# Mutating a minibinder against the ribonuclease P protein component

The target is the ribonuclease P protein component from Bacillota.

Target sequence: MVKRSDALRRKKEFRYTYRAGKSCGGKLLSLVFAKNRGSSVKIGFSVSKKIGNAVVRNRVKRRMREAVTPMIPAIKGGMNLIFIARDAIVEAPFLEIRESMLSQLRRAELLRAEEPV

Starting binder: QNENEILDFSGLSDEEKDRVESLMLYMEELLNNEELSEEEIIEKLKSRFAEYQSKMSPEVFKKLLKMASYFGNEKIVKKAIKKAKKLAKKLQ

Computed backbone of the complex, before any changes:
Amino acid sequence: MVKRSDALRRKKEFRYTYRAGKSCGGKLLSLVFAKNRGSSVKIGFSVSKKIGNAVVRNRVKRRMREAVTPMIPAIKGGMNLIFIARDAIVEAPFLEIRESMLSQLRRAELLRAEEPV
Amino acid sequence: QNENEILDFSGLSDEEKDRVESLMLYMEELLNNEELSEEEIIEKLKSRFAEYQSKMSPEVFKKLLKMASYFGNEKIVKKAIKKAKKLAKKLQ
Repeated sequence: MVKRSDALRRKKEFRYTYRAGKSCGGKLLSLVFAKNRGSSVKIGFSVSKKIGNAVVRNRVKRRMREAVTPMIPAIKGGMNLIFIARDAIVEAPFLEIRESMLSQLRRAELLRAEEPV
Repeated sequence: QNENEILDFSGLSDEEKDRVESLMLYMEELLNNEELSEEEIIEKLKSRFAEYQSKMSPEVFKKLLKMASYFGNEKIVKKAIKKAKKLAKKLQ
């Protein structure tokens, strides 16, 4: 059996999430999320070429990944998440990116309860 | 006060979901095409939004436009939405 990645990487996984999901807007980034069939969280990032050159885009993606990584244990399982970079993210401080993601996760009710049953 | 609304398309028909998916992919294609100017992208998006308006209910179309505004390059997409809404009002 081929081991599957925990990251959202395949084009059809992005398409499914767009098609089946819900959306939450934001100034720095937006969130699209949908239930998946498993129990794990899968996270993808979308950074368009209009954001900047390859160096800028790779930096934005890396900063989004770094911001969300500590939050993953607190995110409800069985979810696909796509974070979509918006223009304002390029010059944003790291802490604002983190705060924006946390706000979106909270608004979308994607954070686990403090004490699971 | 409604800026924090969660947009939910789960109740759409398969045809309507196909249109949402197709629009998201088209926007990605346009925003990643380095040969197109901002104005060219705005006009292409405006035209696609106008086309979709005739093919779905006003409620679904309004949600679609709001979801489209969540994608990157807020300036380009916001202008296209504004132009599409202006065109729709004129044709009534």

All structures and outcomes here are computed predictions, and no affinity has been measured.

## Round 1: Y70F

Y70F scores about level with the parent sequence, here the starting binder, and is not kept. Tyr70, in the binder's third helix, lies against the target's Ser23, Cys24, Gly25 and Ser30. Phenylalanine, which lacks the hydroxyl, loses the packing against Ser30 but retains the rest, along with a backbone hydrogen bond to that serine. In this setting the ring appears sufficient.

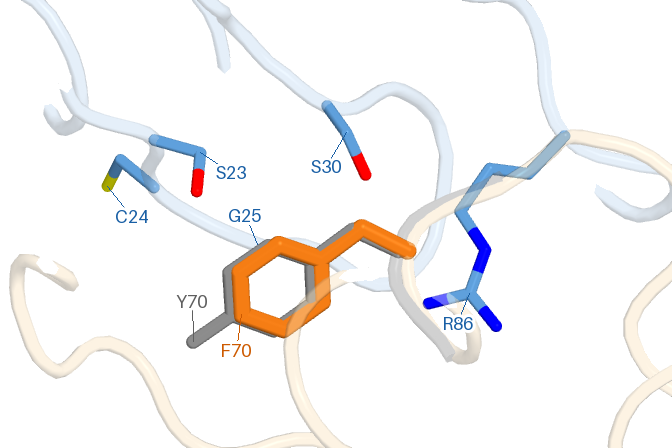
Y70F beside target Ser23, Cys24, Gly25, Ser30 and Arg86, with the old side chain gray, the new one orange and target residues blue. Throughout, dashed lines are the polar contacts of just the one model drawn; the discussion ignores those that don't recur across predictions.

## Round 2: L7F

L7F leaves predicted binding essentially unchanged, so the parent sequence stays. Leu7, in the binder's N-terminal loop, forms a backbone-to-backbone hydrogen bond with Ser23 on a target strand. Phenylalanine makes the same bond, and its ring finds no partner. Nearby contacts rearrange without net benefit.

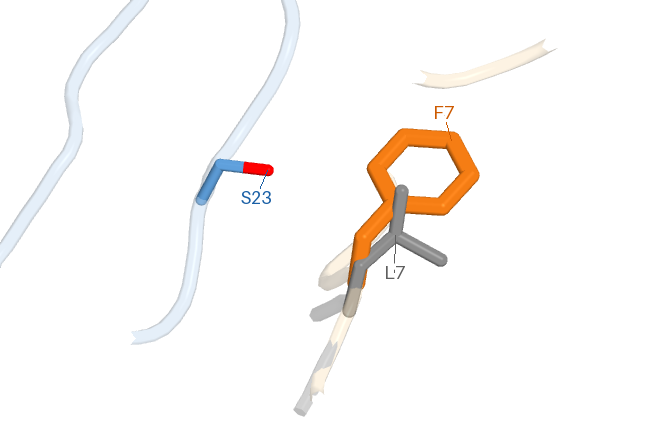
L7F with target Ser23.

## Round 3: E3F and I6V

With E3F and I6V together, predicted binding is stronger, and this becomes the parent sequence. In the N-terminal loop, Glu3 only grazes the target's Arg107. Phe3 rests against target Gly25, Gly26 and Arg86, and forms a backbone hydrogen bond to Arg107. Glycines leave backbone exposed, which plausibly suits a flat ring.

The smaller Val6 keeps isoleucine's contacts with target Lys22 and Phe33, trading Cys24 and Ala108 for Arg107. The binder's Tyr70 also gains a backbone hydrogen bond to Arg86. Neither mutation can be credited alone.

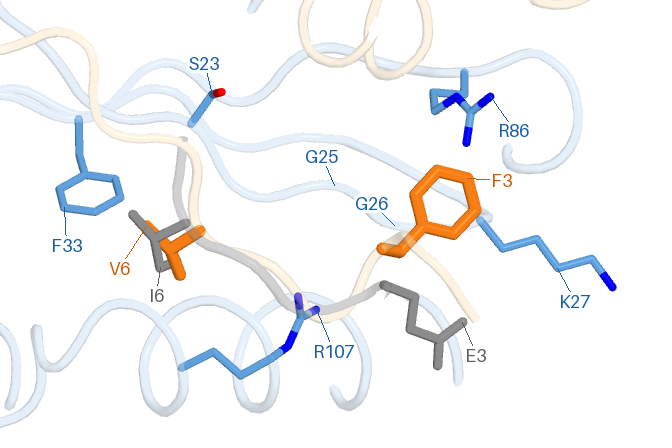
E3F and I6V with target Ser23, Gly25, Gly26, Lys27, Phe33, Arg86 and Arg107.

## Round 4: D18W

D18W is expected to hurt greatly and is dropped. Asp18, in the binder's first helix, forms a salt bridge with the target's Arg19. Tryptophan leans against that arginine but cannot balance its charge, and the binder's Asp14 also loses its salt bridge and hydrogen bond there. Arg19 appears to favor a cluster of acids over a bulky aromatic neighbor.

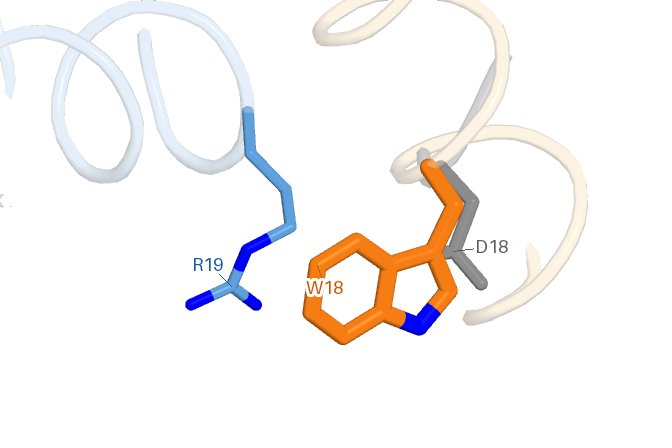
D18W with target Arg19.

## Round 5: L31A

The L31A variant is predicted to bind better and takes over as the parent sequence. Leu31, near the end of the binder's first helix, touches the target's Lys50. Alanine keeps that contact and restores a backbone-to-backbone hydrogen bond with Lys50 that the starting design had. Elsewhere, binder Gly72 gains a backbone hydrogen bond to target Arg86, although binder Glu74 loses its salt bridge there. The small side chain may let the binder settle more closely.

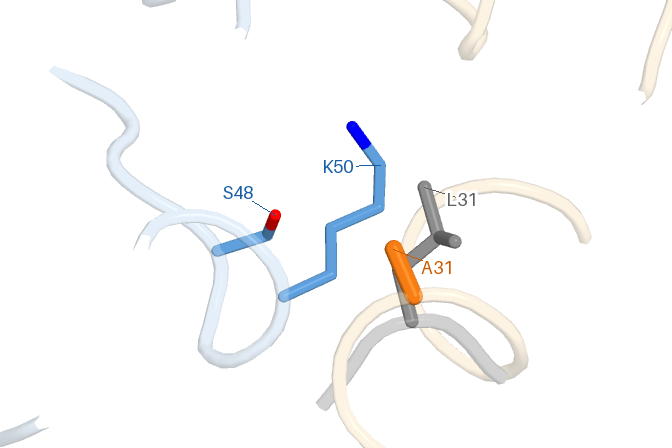
L31A with target Ser48 and Lys50.

## Round 6: V6I and N32E

Combining V6I with N32E scores far below the parent sequence, and both are discarded. Ile6 keeps valine's partners and again reaches target Cys24 and Ala108. The binder's Asn32 sits against target Ser48 and hydrogen-bonds to the backbone of Lys49, whereas glutamate only brushes Arg10 and Lys49. Unlike asparagine, a glutamate side chain cannot donate a hydrogen bond. That makes N32E the likelier cause, though the pairing prevents a firm assignment.

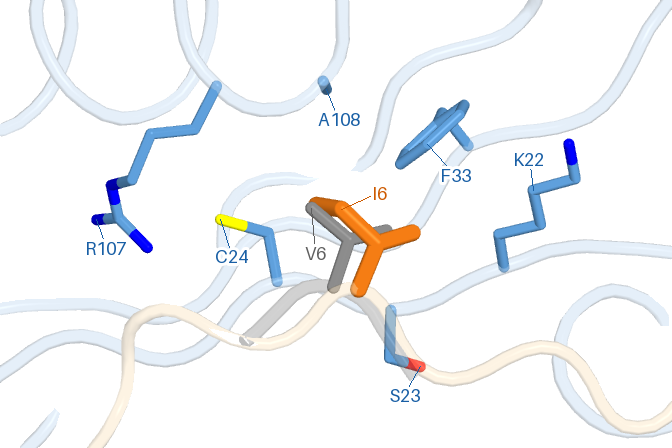
V6I with target Lys22, Ser23, Cys24, Phe33, Arg107 and Ala108.

## Round 7: F3E and A31L

F3E and A31L, both returns to starting residues, make predicted binding much weaker and are not retained. Glu3 gives up the ring's contacts with target Gly25, Gly26, Lys27 and Arg86, plus the backbone hydrogen bond to Arg107. Leu31 loses its bond with target Lys50 and barely reaches that loop. Both sites loosen, so their shares of the loss are uncertain.

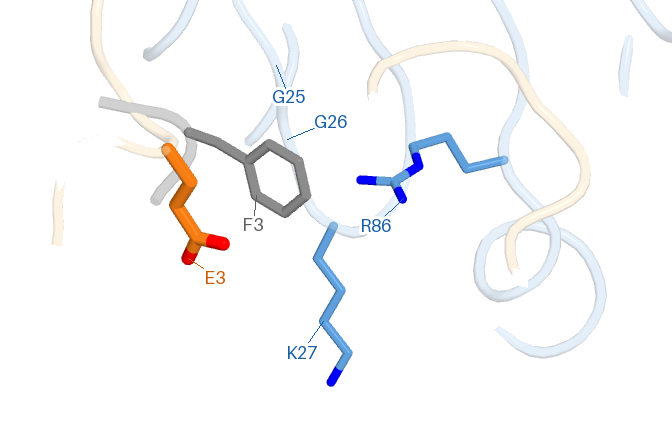
F3E with target Gly25, Gly26, Lys27 and Arg86.

## Round 8: Y70F

On the current parent sequence, Y70F is predicted to bind far worse and is set aside. The ring still covers target Ser23, Cys24 and Gly25, but the backbone hydrogen bond to Arg86, absent from the starting design, disappears. Binder residues Val6 and Leu25 also lose touch with target Arg107 and Tyr18, respectively. The hydroxyl has no evident bond of its own, so its effect may be indirect. A mutation that is neutral in round 1 is costly in this background.

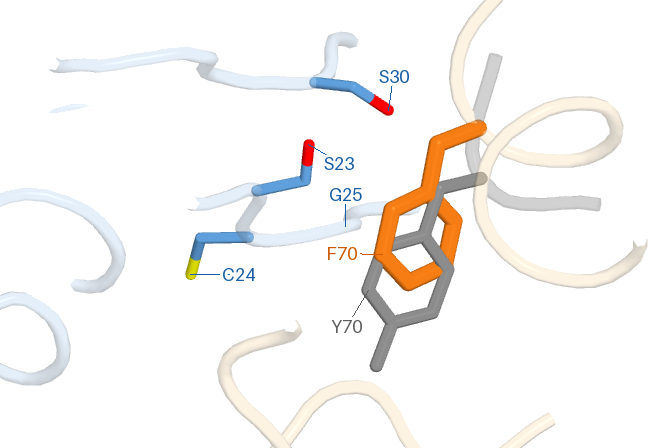
Y70F with target Ser23, Cys24, Gly25 and Ser30.

## Round 9: S47E

S47E is expected neither to help nor to hurt, and the parent sequence stands. Position 47, in the binder's second helix, has no lasting contact with the target as serine or glutamate. Adding negative charge here seems to offer nothing, even against a target rich in lysine and arginine.

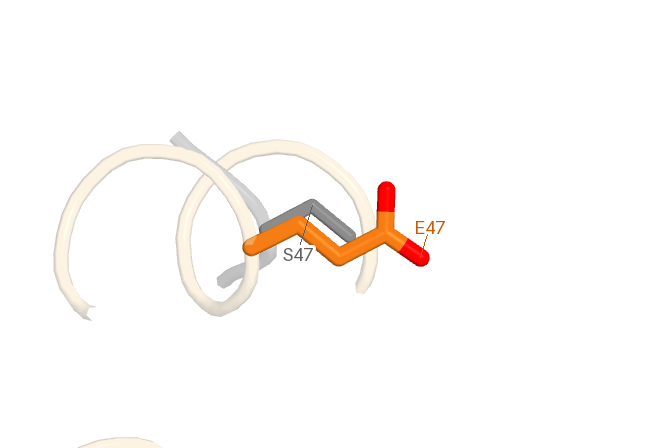
S47E, with no target residue close enough to draw.

## Round 10: V20I

V20I scores well below the parent sequence, a large loss, and is rejected. Val20, in the binder's first helix, only skims the target's Tyr18, and isoleucine makes no consistent target contact. The binder moves on the target, separating its Asp8 from Lys22 and breaking the salt bridge between its Asp14 and Arg19. The extra carbon may disturb how the helix sits, indirectly costing these charge pairs.

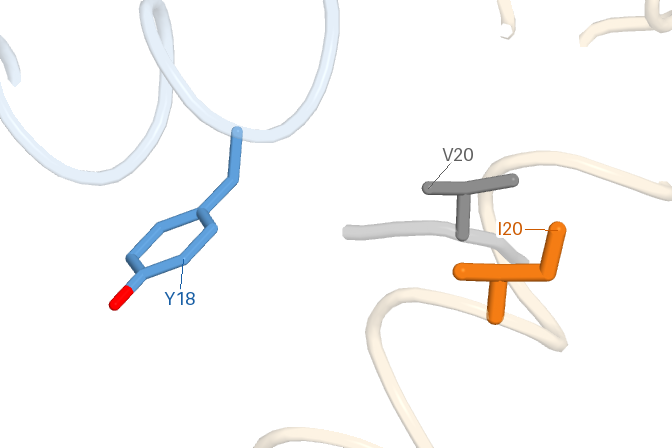
V20I with target Tyr18.

## Round 11: G72F

Predicted binding is far weaker with G72F, which is not carried forward. Gly72, in the loop after the binder's third helix, forms a backbone hydrogen bond to target Arg86. Phenylalanine contacts target Lys50 instead, and the binder's Tyr70 loses its backbone bonds to Ser30 and Arg86. The turn probably needs glycine's small size or backbone freedom.

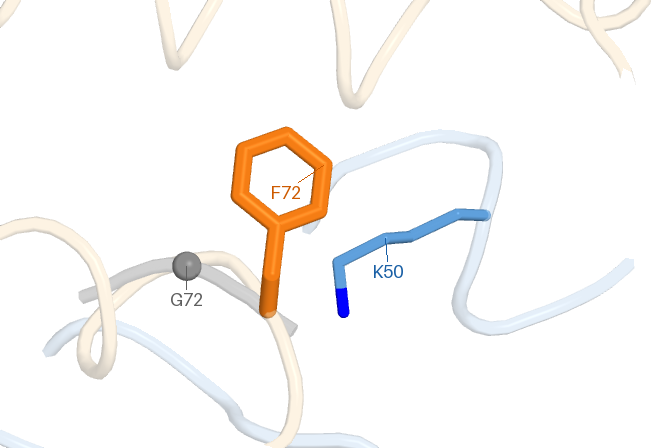
G72F with target Lys50.

## Round 12: K46A and Y70F

The pair K46A and Y70F is expected to hurt badly, leaving the parent sequence in place. Lys46, in the binder's second helix, has no persistent target contact, while Tyr70 lies at the interface. The variant cannot be placed reliably on the target, so its contacts explain nothing. Y70F is already costly alone, and the contribution of K46A is unknown.

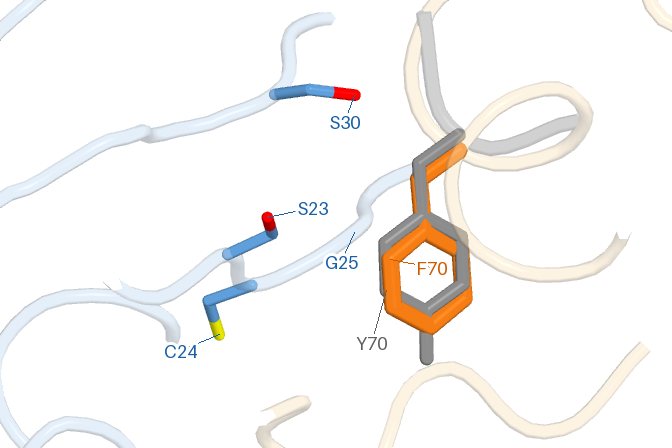
Y70F with target Ser23, Cys24, Gly25 and Ser30.

## Round 13: A31L and I42V

With A31L and I42V, the binder scores below the parent sequence, and neither mutation is adopted. Position 42, in the second helix, stays clear of the target with either residue. Leu31 keeps both the packing and the backbone bond with target Lys50, so that bond does not require alanine. Binder Gly72, however, loses its bond to Arg86. This mirrors round 5 and suggests that bulk at position 31 acts indirectly, although I42V may contribute.

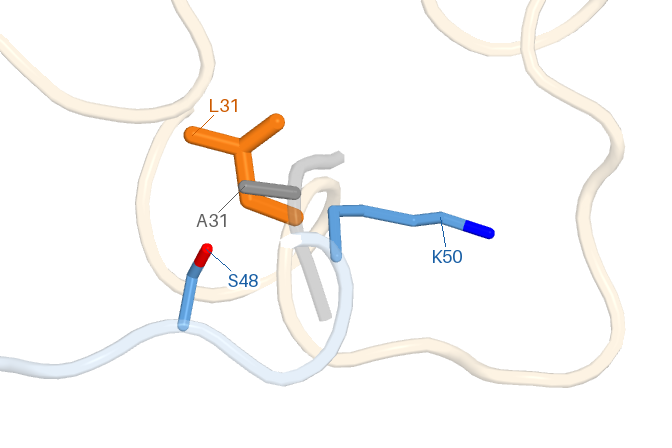
A31L with target Ser48 and Lys50.

## Round 14: M67R and Y70F

M67R with Y70F is predicted to bind about as well as the parent sequence, which is retained. Met67, in the third helix, makes only glancing contact with target Ser23. Arginine, a long hydrogen-bond donor, bonds to Ser23 and to the backbone of target Tyr18 and Gly21. Phe70 stops touching Ser23 but holds its backbone bonds to Ser30 and Arg86. Since Y70F alone costs so much on this parent sequence, Arg67 appears to compensate.

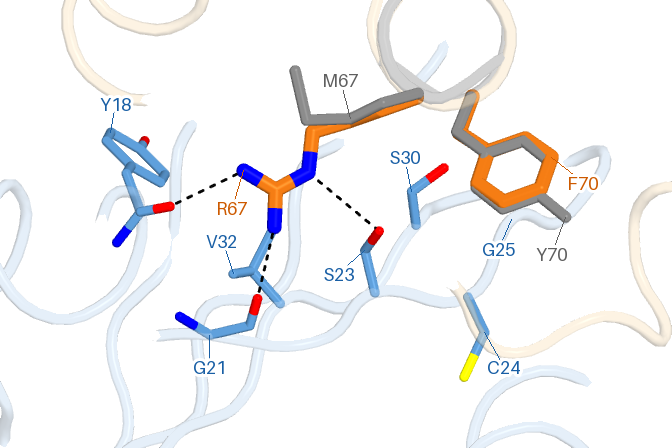
M67R and Y70F with target Tyr18, Gly21, Ser23, Cys24, Gly25, Ser30 and Val32.

## Round 15: N4M

N4M makes predicted binding much weaker and is abandoned. Asn4, in the N-terminal loop, hardly meets the target's Arg107. Methionine lies against it, but the neighboring Phe3 loses contact with target Arg86. The longer side chain may pull the ring out of position, though this small exchange does not fully explain so large a drop.

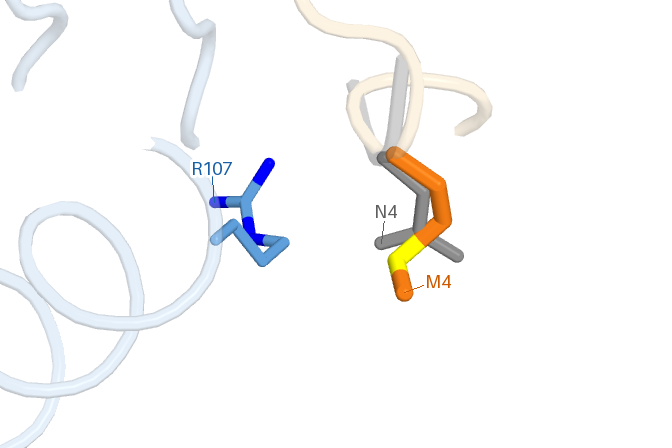
N4M with target Arg107.

## Round 16: A31T

The A31T variant is predicted to bind far worse, so alanine stays. Threonine retains the backbone bond with target Lys50 but no longer nestles against it. Binder Phe71 loses target Ser23 and Leu31, and binder Gly72 loses its bond to Arg86, despite Glu74 regaining a salt bridge there. As with leucine, a side chain larger than alanine seems to unsettle the interface beyond its own site.

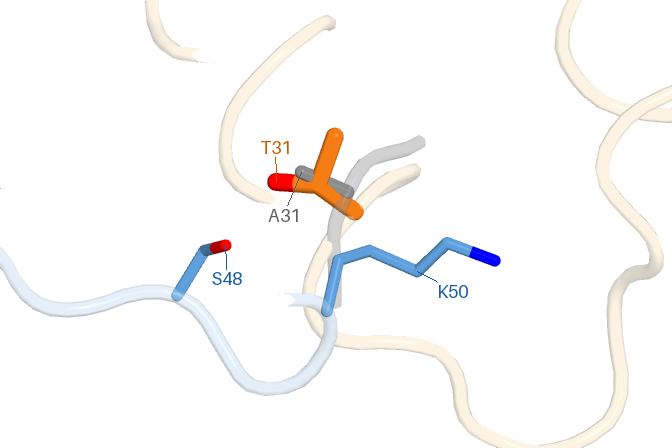
A31T with target Ser48 and Lys50.

## What this target wants from a binder

The best design is the round 5 sequence, carrying E3F, I6V and L31A. It scores far above the starting binder, with a confidently predicted interface.

Final binder: QNFNEVLDFSGLSDEEKDRVESLMLYMEELANNEELSEEEIIEKLKSRFAEYQSKMSPEVFKKLLKMASYFGNEKIVKKAIKKAKKLAKKLQ

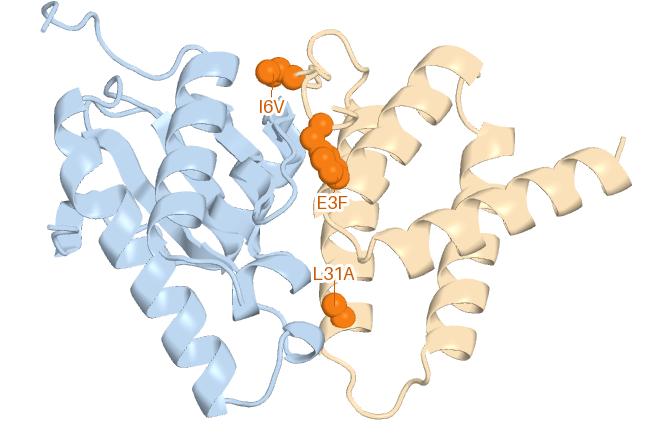
The final complex, with the target pale blue, the binder pale orange and side chains that differ from the start shown as orange spheres.

The predictions favor an N-terminal loop with aromatic Phe3 over the target's Gly25 and Gly26 and compact Val6 against its Lys22 and Phe33, a combination whose individual contributions remain unresolved. They also favor acids placed directly opposite basic residues: binder Asp14, Asp18 and Glu21 around target Arg19, Asp8 at Lys22, and Glu34 at Lys49.

At the target loop from Ser48 to Lys50, the preferred binder residues are small Ala31 and, less certainly, hydrogen-bonding Asn32. The binder's Tyr70 and Phe71 supply rings against the target's strands, while Ser69, Tyr70 and Gly72 hold Arg86 through backbone hydrogen bonds.

The predictions argue against replacing the binder's Asp18 with a bulky neutral residue, enlarging its positions 4, 20, 31 or 72, or removing the Tyr70 hydroxyl without compensation such as Arg67. A new local contact is rarely expected to help when it disrupts the salt bridges and backbone bonds around it.